# An antibody against a helix-turn-helix domain

How does an antibody grip a surface made mostly of loops? This site, on a helix-turn-helix DNA binding domain protein from an unclassified Caudoviricetes virus, mixes exposed backbone, small hydrophobic side chains and acidic groups. Each must trade its surrounding water for a suitable partner.

Target: MTMKSEIIDAIKRSGGAPMTSDEIIEQVHQQSGISWKRSSIRKALGTLVTNGQVVNLCRDPETGVHVTSPCTYGAAS

Starting antibody Fv: VH: EVQLVESGGGLVQPGGSLRLSCAASGFTFDNYLMHWVRKAPGKGLEWVARIHPGNGDTRYADSVKGRFTISADTSKNTAYLQMNSLRAEDTAVYYCSRDGDRPPYTLAYWGQGTLVTVSS VL: DIQMTQSPSSLSASVGDRVTITCRASQDGFILVAWYQEKPGKAPKLLIYSNIKLQSGVPSRFSGSRSGTDFTLTISSLQPEDFATYYCQQGYLTPYTFGQGTKVEIK

Structure prediction before any mutation:
């Protein structure tokens, strides 16, 4: 499994409820058994947001303006 | 304790104006989206508008665009709804609501509402 | 705009019954659905958020689920205080749209 696929699986396993980056990192480490660097997981998460596979809920989906903290992330589909 | 208290409702003639207030307490006002939602007699709930008090970002339902303006005064922890060019179909109980903590985009806390009646 | 088509518009049930209310979203994709309870003369109360999450202080007999574009509120064993009107709402993309409501009445 790739790091990106583990991230998506982690978010989907929460029943689709959005997760913080720290929650995602913890779940990815737990489910994969691989201790990827936290910065690498955050970078991959950012790429998934740019690609539209993950949504970043602290930003308005229509303007991109930051509207809340902390950021939480959901699977796009 | 999150508290939201609406005021400013009343009877107004069609074409008139009214300003609603939502006094907020128990949370950091600047950090949460604030919403107005209305319930007309015999109808369901309708979302009206939202504002982010910290950055001024606003959104409106199509039914009120150009007539209603949502605003916030962070020094008073108060959101407002300026309603202009009022119509009979704007008659409703108006609620203010604070968005949820995690995730946002949920009407987590509600005031008790204020009645607006638009009638000749 | 995302429309939420809620069914049924009303239902009659007895205390202890399992009650199911459904909302269908007009679009697939990332959707956040919340469920609210409304009683006469009272403000709406949040029950379920993020499709499935139980709001603090809400009894565990309430649950939410999603299958595709169908979102469901379930009351596992109806109590006397649960006779009310229920609304779903999508809340991610503006305008934030509600279903038309479901009135749950005593049989």
């Amino acid at each position: 499994m790739t790091m990106k696929s583990e991230i998506i699986d982690a978010i989907k396993r929460s029943g689709g409820a959005p997760m913080t980056s720290d929650e995602i990192i913890e779940q990815v480490h737990q489910q994969s058994g691989i201790s990827w660097k936290r910065s690498s997981i955050r970078k991959a998460l950012g790429t998934l947001v740019t690609n539209g596979q993950v949504v970043n809920l602290c930003r308005d989906p229509e303007t991109g303006v930051h509207v809340t903290s902390p950021c939480t992330y959901g699977a796009a589909s | 304790e999150v508290q939201l208290v609406e005021s400013g409702g009343g009877l107004v003639q069609p074409g008139g104006s009214l300003r609603l207030s939502c006094a907020a307490s128990g949370f950091t006002f600047d950090n949460y989206l604030m919403h107005w939602v209305r319930k007309a007699p015999g109808k369901g709930l309708e979302w009206v508008a939202r504002i982010h008090p910290g950055n001024g970002d606003t959104r409106y339902a199509d039914s009120v665009k150009g007539r209603f303006t949502i605003s916030a005064d962070t020094s008073k922890n108060t959101a407002y709804l300026q309603m202009n060019s009022l119509r009979a179909e704007d008659t409703a109980v108006y609620y203010c609501s604070r968005d949820g903590d995690r995730p946002p985009y949920t009407l987590a806390y509600w005031g008790q509402g204020t009645l607006v009646t638009v009638s000749s | 705009d995302i429309q939420m088509t809620q069914s049924p518009s009303s239902l009659s049930a007895s205390v202890g019954d399992r009650v199911t209310i459904t909302c269908r979203a007009s679009q697939d994709g990332f959707i956040l659905v919340a469920w609210y309870q409304e009683k006469p003369g009272k403000a709406p109360k949040l029950l379920i958020y993020s499709n499935i999450k139980l709001q603090s202080g809400v009894p565990s007999r309430f649950s939410g689920s999603r299958s595709g574009t169908d979102f469901t509120l379930t009351i596992s064993s109806l109590q006397p205080e649960d006779f009310a009107t229920y609304y779903c709402q999508q809340g991610y993309l503006t305008p934030y749209t509600f279903g038309q409501g479901t009135k749950v009445e005593i049989k």

All structures and binding outcomes here come from computation rather than experiment. Numbering is sequential along each chain. Antibody residues are marked heavy or light, and the others belong to the target. Each variant is compared with the baseline, the best design so far.

## The light-chain loops and their neighbours

Light Gly29, in CDR-L1, grazes Ala76. Would G29I help or hurt? It is predicted to hurt badly. No reliable pose emerges, perhaps because the loop needs glycine's small size or backbone freedom.

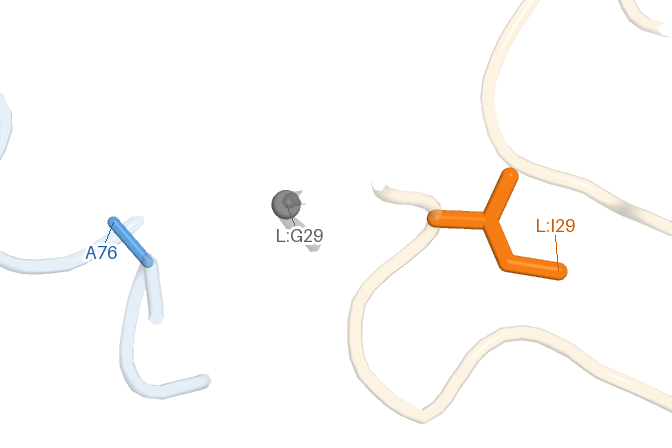
Light G29I laid onto the baseline pose near Ala76, with the old side chain gray, the new one orange and target residues blue. The close-ups each come from a single predicted structure, whose polar contacts are dashed; the description keeps to bonds found in a majority of the models.

Light Leu93, in CDR-L3, rests on Pro61. What should we expect from L93R? Binding is likely comparable, and the baseline stays. Arginine also rests on Pro61, suggesting that its hydrocarbon stem can stand in for leucine.

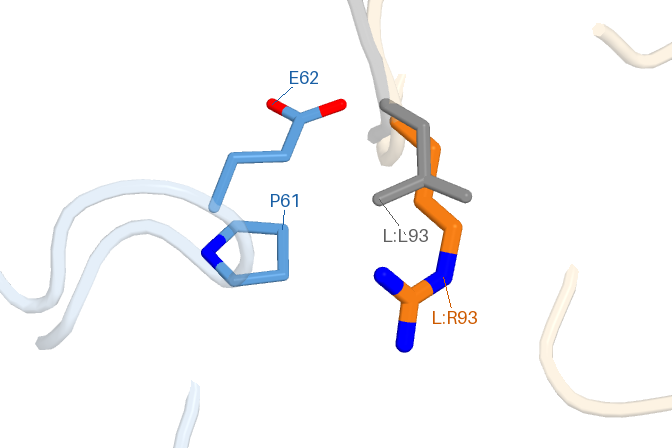
Light L93R beside Pro61 and Glu62.

Heavy Pro103, in CDR-H3, lies against Pro18, and light Ile52, in CDR-L2, against Gly15. Say we engineer heavy P103D and light I52V: gain, loss or no real change? A predicted loss. The aspartate finds no steady partner, and the valine only skims Ser14, Gly15 and Ala17. Both give up nonpolar contact, so either could be responsible.

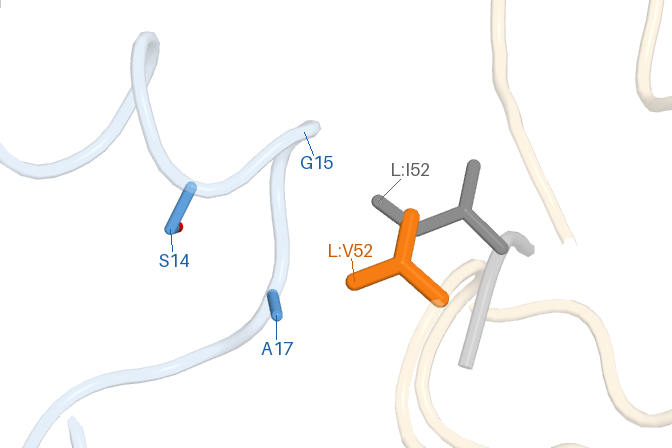
Light I52V near Ser14, Gly15 and Ala17.

Light Tyr92, in CDR-L3, covers Leu57 and Pro61. Does Y92I help or hurt? The prediction is that it hurts. Isoleucine hardly reaches either residue, and new hydrogen bonds from heavy Asp101 to Thr68 apparently do not compensate.

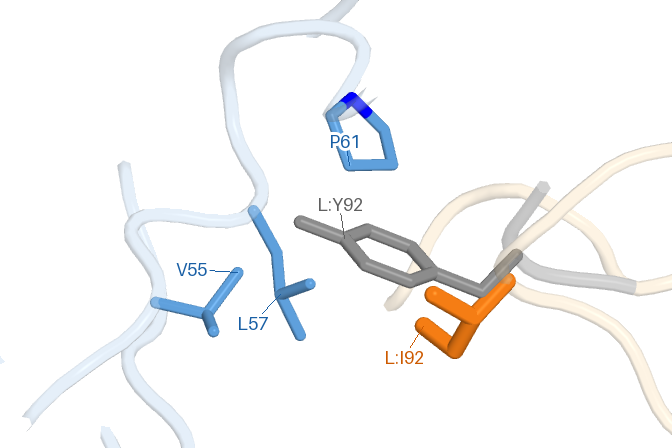
Light Y92I with Val55, Leu57 and Pro61.

How should light Y92L fare at that same contact with Leu57 and Pro61? Binding is likely impaired. Leucine keeps Pro61 but loses Leu57. Together, these two variants suggest that spanning both takes the reach of a broad ring.

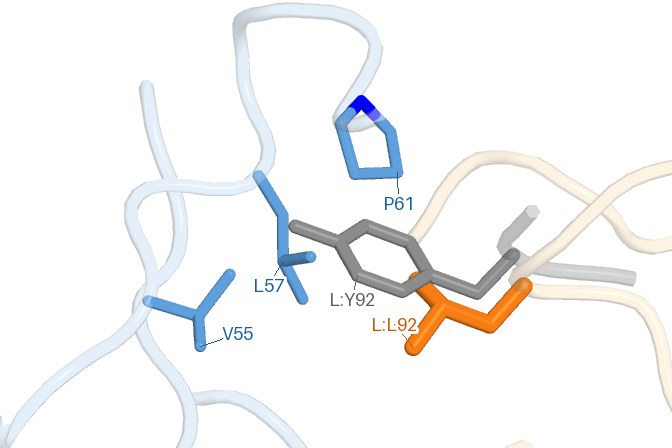
Light Y92L with Val55, Leu57 and Pro61.

## The acidic loop and its surroundings

Heavy Arg50, in CDR-H2, forms a salt bridge with Asp60. If we introduce R50N, do we gain, lose or stand still? We are predicted to lose. Asparagine makes no lasting target contact, and heavy Asn55 loses its hydrogen bond to the His66 backbone. A short, neutral side chain probably cannot satisfy this acidic loop.

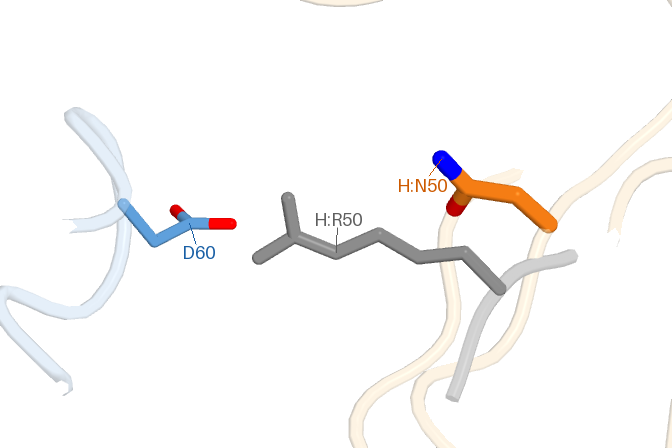
Heavy R50N near Asp60.

Heavy Asp57, in CDR-H2, sits near the like charge of Asp60. Light Phe30, in CDR-L1, contacts Val55, Leu57, Gly74 and Ala76, with a backbone hydrogen bond to Ala76. Would heavy D57G with light F30D help or hurt? They hurt severely in the model, leaving no dependable pose. Placing a carboxylate on a hydrophobic patch is a plausible cause, though the glycine may contribute.

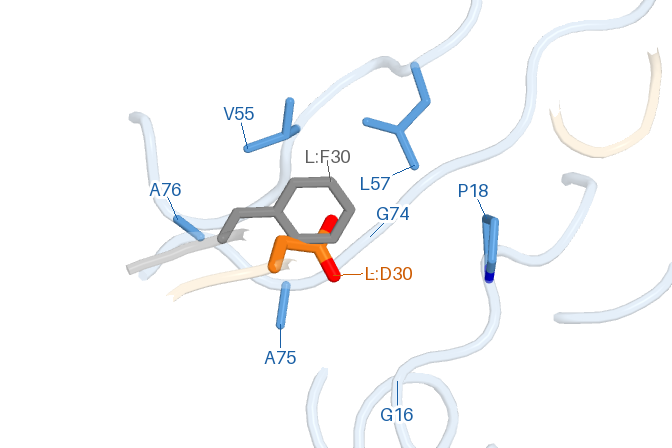
Light F30D among Pro18, Val55, Leu57, Gly74 and Ala76.

In CDR-H3, heavy Pro104 touches Thr68, while heavy Tyr105 lies against Leu57 and hydrogen bonds to its backbone. What is the outlook for P104K with Y105F? Binding is likely improved, and this becomes the baseline.

The lysine settles on Val67 and the phenylalanine on Pro61. CDR-H2 also changes partners: heavy Arg50 gains a salt bridge with Glu62, heavy His52 moves to Val65, heavy Asn55 bonds to the Thr63 backbone, and heavy Asp57 is no longer close to Asp60. The benefit may lie in this wider rearrangement, and neither mutation can be credited alone.

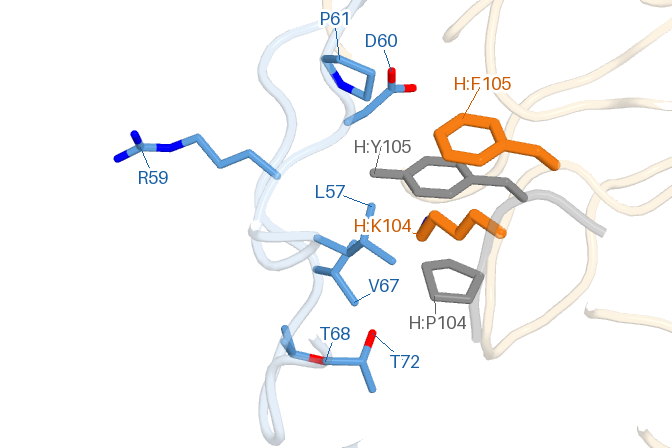
Heavy P104K and Y105F with Leu57, Pro61, Val67 and Thr68.

## The patch around Val55

Light Gly29 now brushes Ala76 and Ser77, while light Phe30 contacts Pro18, Val55, Leu57 and Gly74 and keeps its backbone bond to Ala76. Suppose we make light G29A and F30W: gain, loss or neither? A large predicted loss, with no trustworthy pose. Both mutations add bulk, so crowding is a reasonable guess.

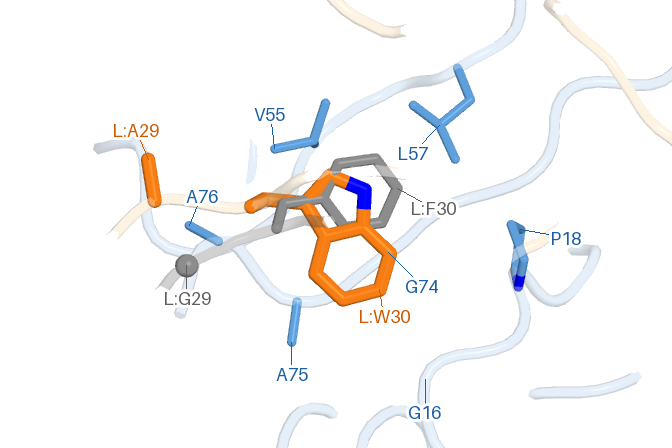
Light G29A and F30W near Pro18, Val55, Leu57 and Ala76.

Heavy Asn55 bonds to the Thr63 backbone, heavy Phe105 rests on Pro61, light Phe30 covers the Val55 patch, and light Ser50, in CDR-L2, grazes Ala17 and Pro18. Would heavy N55Q and F105N with light F30H and S50T help or hurt? They are predicted to hurt greatly. The model finds no convincing pose. Two hydrophobic rings give way to polar groups, which may matter, but the four effects cannot be separated.

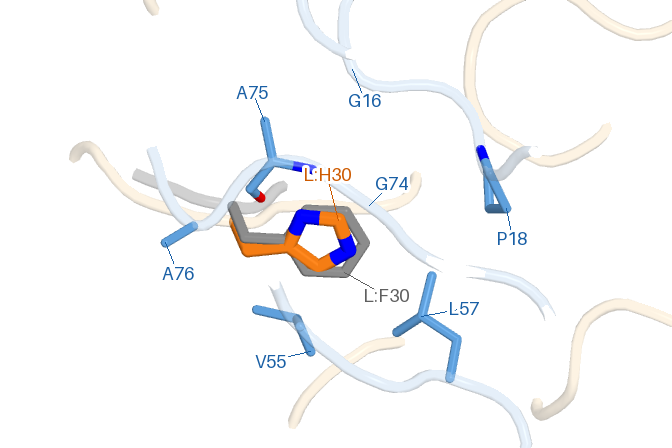
Light F30H among Pro18, Val55, Leu57, Gly74 and Ala76.

With light Phe30 still on that patch and light Ser50 beside Ala17 and Pro18, what do we expect from F30V with S50T? Binding is likely impaired. The threonine meets Pro18, but the valine holds only Val55, and the backbone bond to Ala76 disappears. Valine may be too short, although the threonine's role is unresolved.

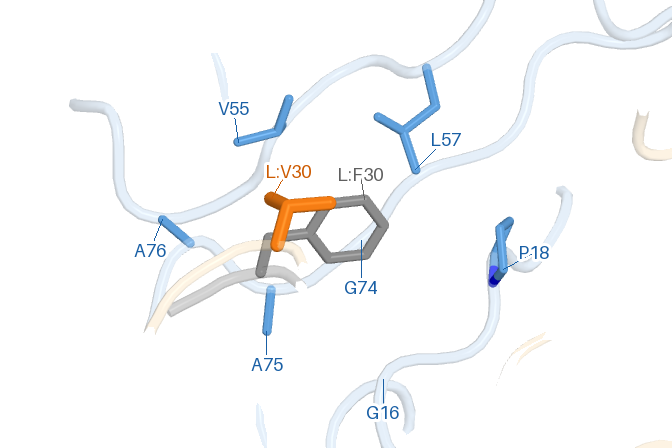
Light F30V among Pro18, Val55, Leu57, Gly74 and Ala76.

Heavy Asp57 touches Thr63, light Leu32 in CDR-L1 rests on Pro18, light Ser50 skims Ala17 and Pro18, and light Asn51 in CDR-L2 hydrogen bonds to the Gly15 backbone. Say we combine heavy D57F with light L32P, S50G and N51Q: gain, loss or no real change? The computed loss is large, and the pose is unreliable. Proline and glycine could reshape the light-chain loops, but no single cause is established.

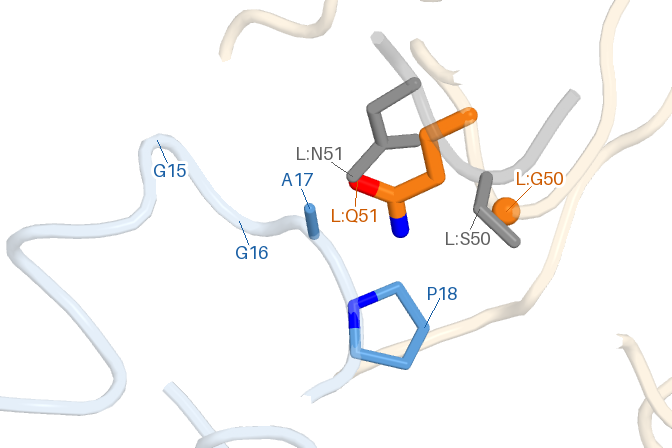
Light S50G and N51Q along Gly15, Gly16, Ala17 and Pro18.

Light Phe30 spans Pro18, Val55, Leu57 and Gly74, with its backbone bonded to Ala76. Would F30L alone help or hurt? It is predicted to help, and it joins the baseline. Leucine retains Val55, Gly74 and the Ala76 bond, while heavy Phe105 picks up Leu57 and heavy Pro103 reaches Thr72. A medium-sized hydrophobic group may fill the patch while leaving room for CDR-H3.

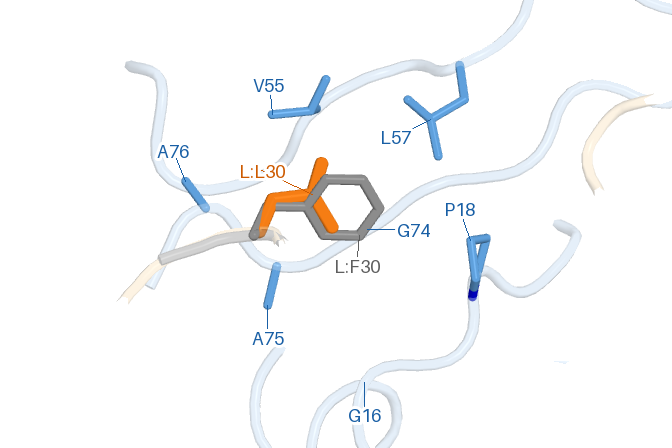
Light F30L among Pro18, Val55, Leu57, Gly74 and Ala76.

## The backbone near Val67 and Gly15

In CDR-H3, heavy Arg102 pairs with Asp60 and touches Val67, while heavy Gly100 and Thr106 have no steady target partners. Light Lys53, in CDR-L2, just reaches Ala17. How should heavy G100R, R102D and T106G with light K53R fare? Binding is likely improved, and all four enter the baseline.

Heavy Asp102 lies against Thr68 and bonds to the Ser69 backbone, light Arg53 bonds to the Pro18 backbone, and heavy Lys104 gains backbone bonds with His66 and Val67. Heavy Arg100 and Gly106 still have no steady target contact. The new hydrogen bonds may outweigh the salt bridges that heavy positions 50 and 102 lose with Asp60, but the credit belongs to the set.

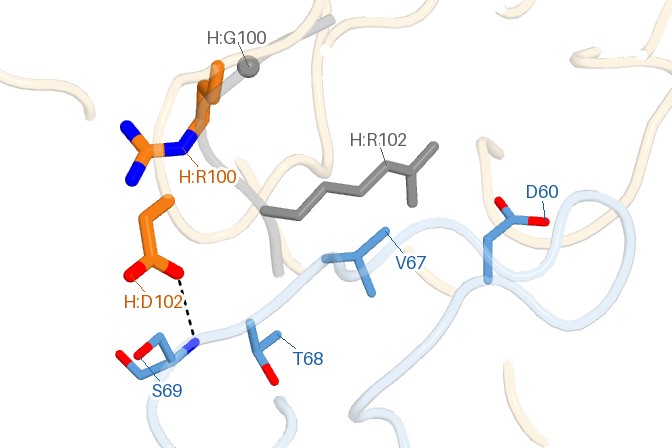
Heavy G100R and R102D with Asp60, Val67, Thr68 and Ser69.

Heavy Asn55 and light Asn51 bond to the backbones of Thr63 and Gly15, respectively. Light Gly29 brushes Ala75 through Ser77, and light Leu93 contacts Pro61 and Glu62. If we make heavy N55V with light G29T, N51V and L93D, is it a gain, a loss or neither? A steep predicted loss, with no credible pose. Possible causes include removing two hydrogen-bonding amides, replacing the glycine and putting an acid beside Glu62.

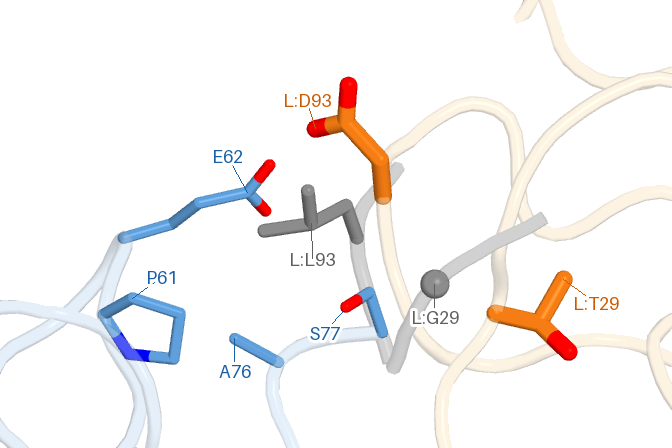
Light G29T and L93D laid onto the baseline pose near Pro61, Glu62, Ala76 and Ser77.

Light Ser50 grazes Ala17 and Pro18, next to light Asn51 and its bond to Gly15. Would S50L with N51R help or hurt? They are expected to hurt badly, and the model cannot place the antibody reliably. Two larger side chains may not fit against this loop.

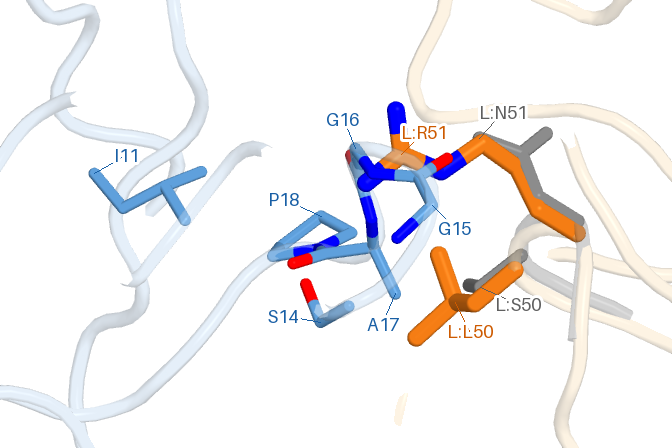
Light S50L and N51R laid onto the baseline pose near Ser14, Gly15, Ala17 and Pro18.

## The whole interface

The best design carries heavy G100R, R102D, P104K, Y105F and T106G with light F30L and K53R. It is predicted to bind far better than the start, with a confidently modelled interface.

Final antibody: VH: EVQLVESGGGLVQPGGSLRLSCAASGFTFDNYLMHWVRKAPGKGLEWVARIHPGNGDTRYADSVKGRFTISADTSKNTAYLQMNSLRAEDTAVYYCSRDRDDPKFGLAYWGQGTLVTVSS VL: DIQMTQSPSSLSASVGDRVTITCRASQDGLILVAWYQEKPGKAPKLLIYSNIRLQSGVPSRFSGSRSGTDFTLTISSLQPEDFATYYCQQGYLTPYTFGQGTKVEIK

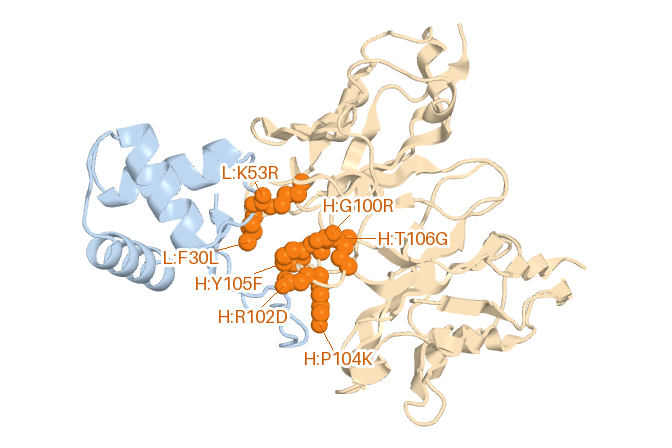
The final complex, with the target pale blue, the antibody pale orange and side chains that differ from the start as orange spheres.

So what does this target want? The predictions favor leucine at light 30 on Val55, Leu57 and Gly74, glycine beside it at light 29, and tyrosine at light 92 across Leu57 and Pro61. Light 93 accepts leucine or arginine. The acidic loop appears to want positive partners, supplied by heavy Arg50 and Arg59 at Glu62.

Exposed target backbone is met by heavy Asn55, Asp102 and Lys104 and by light Asn51 and Arg53, while heavy Phe105 rests on Val67. These positions change only in combinations, so their individual value is less certain.

The predictions argue against bulk at light 29, smaller aliphatic groups at light 92 and a short, neutral residue at heavy 50. More tentatively, they disfavor polar, oversized or very short side chains at light 30, and larger ones at light 50 and 51.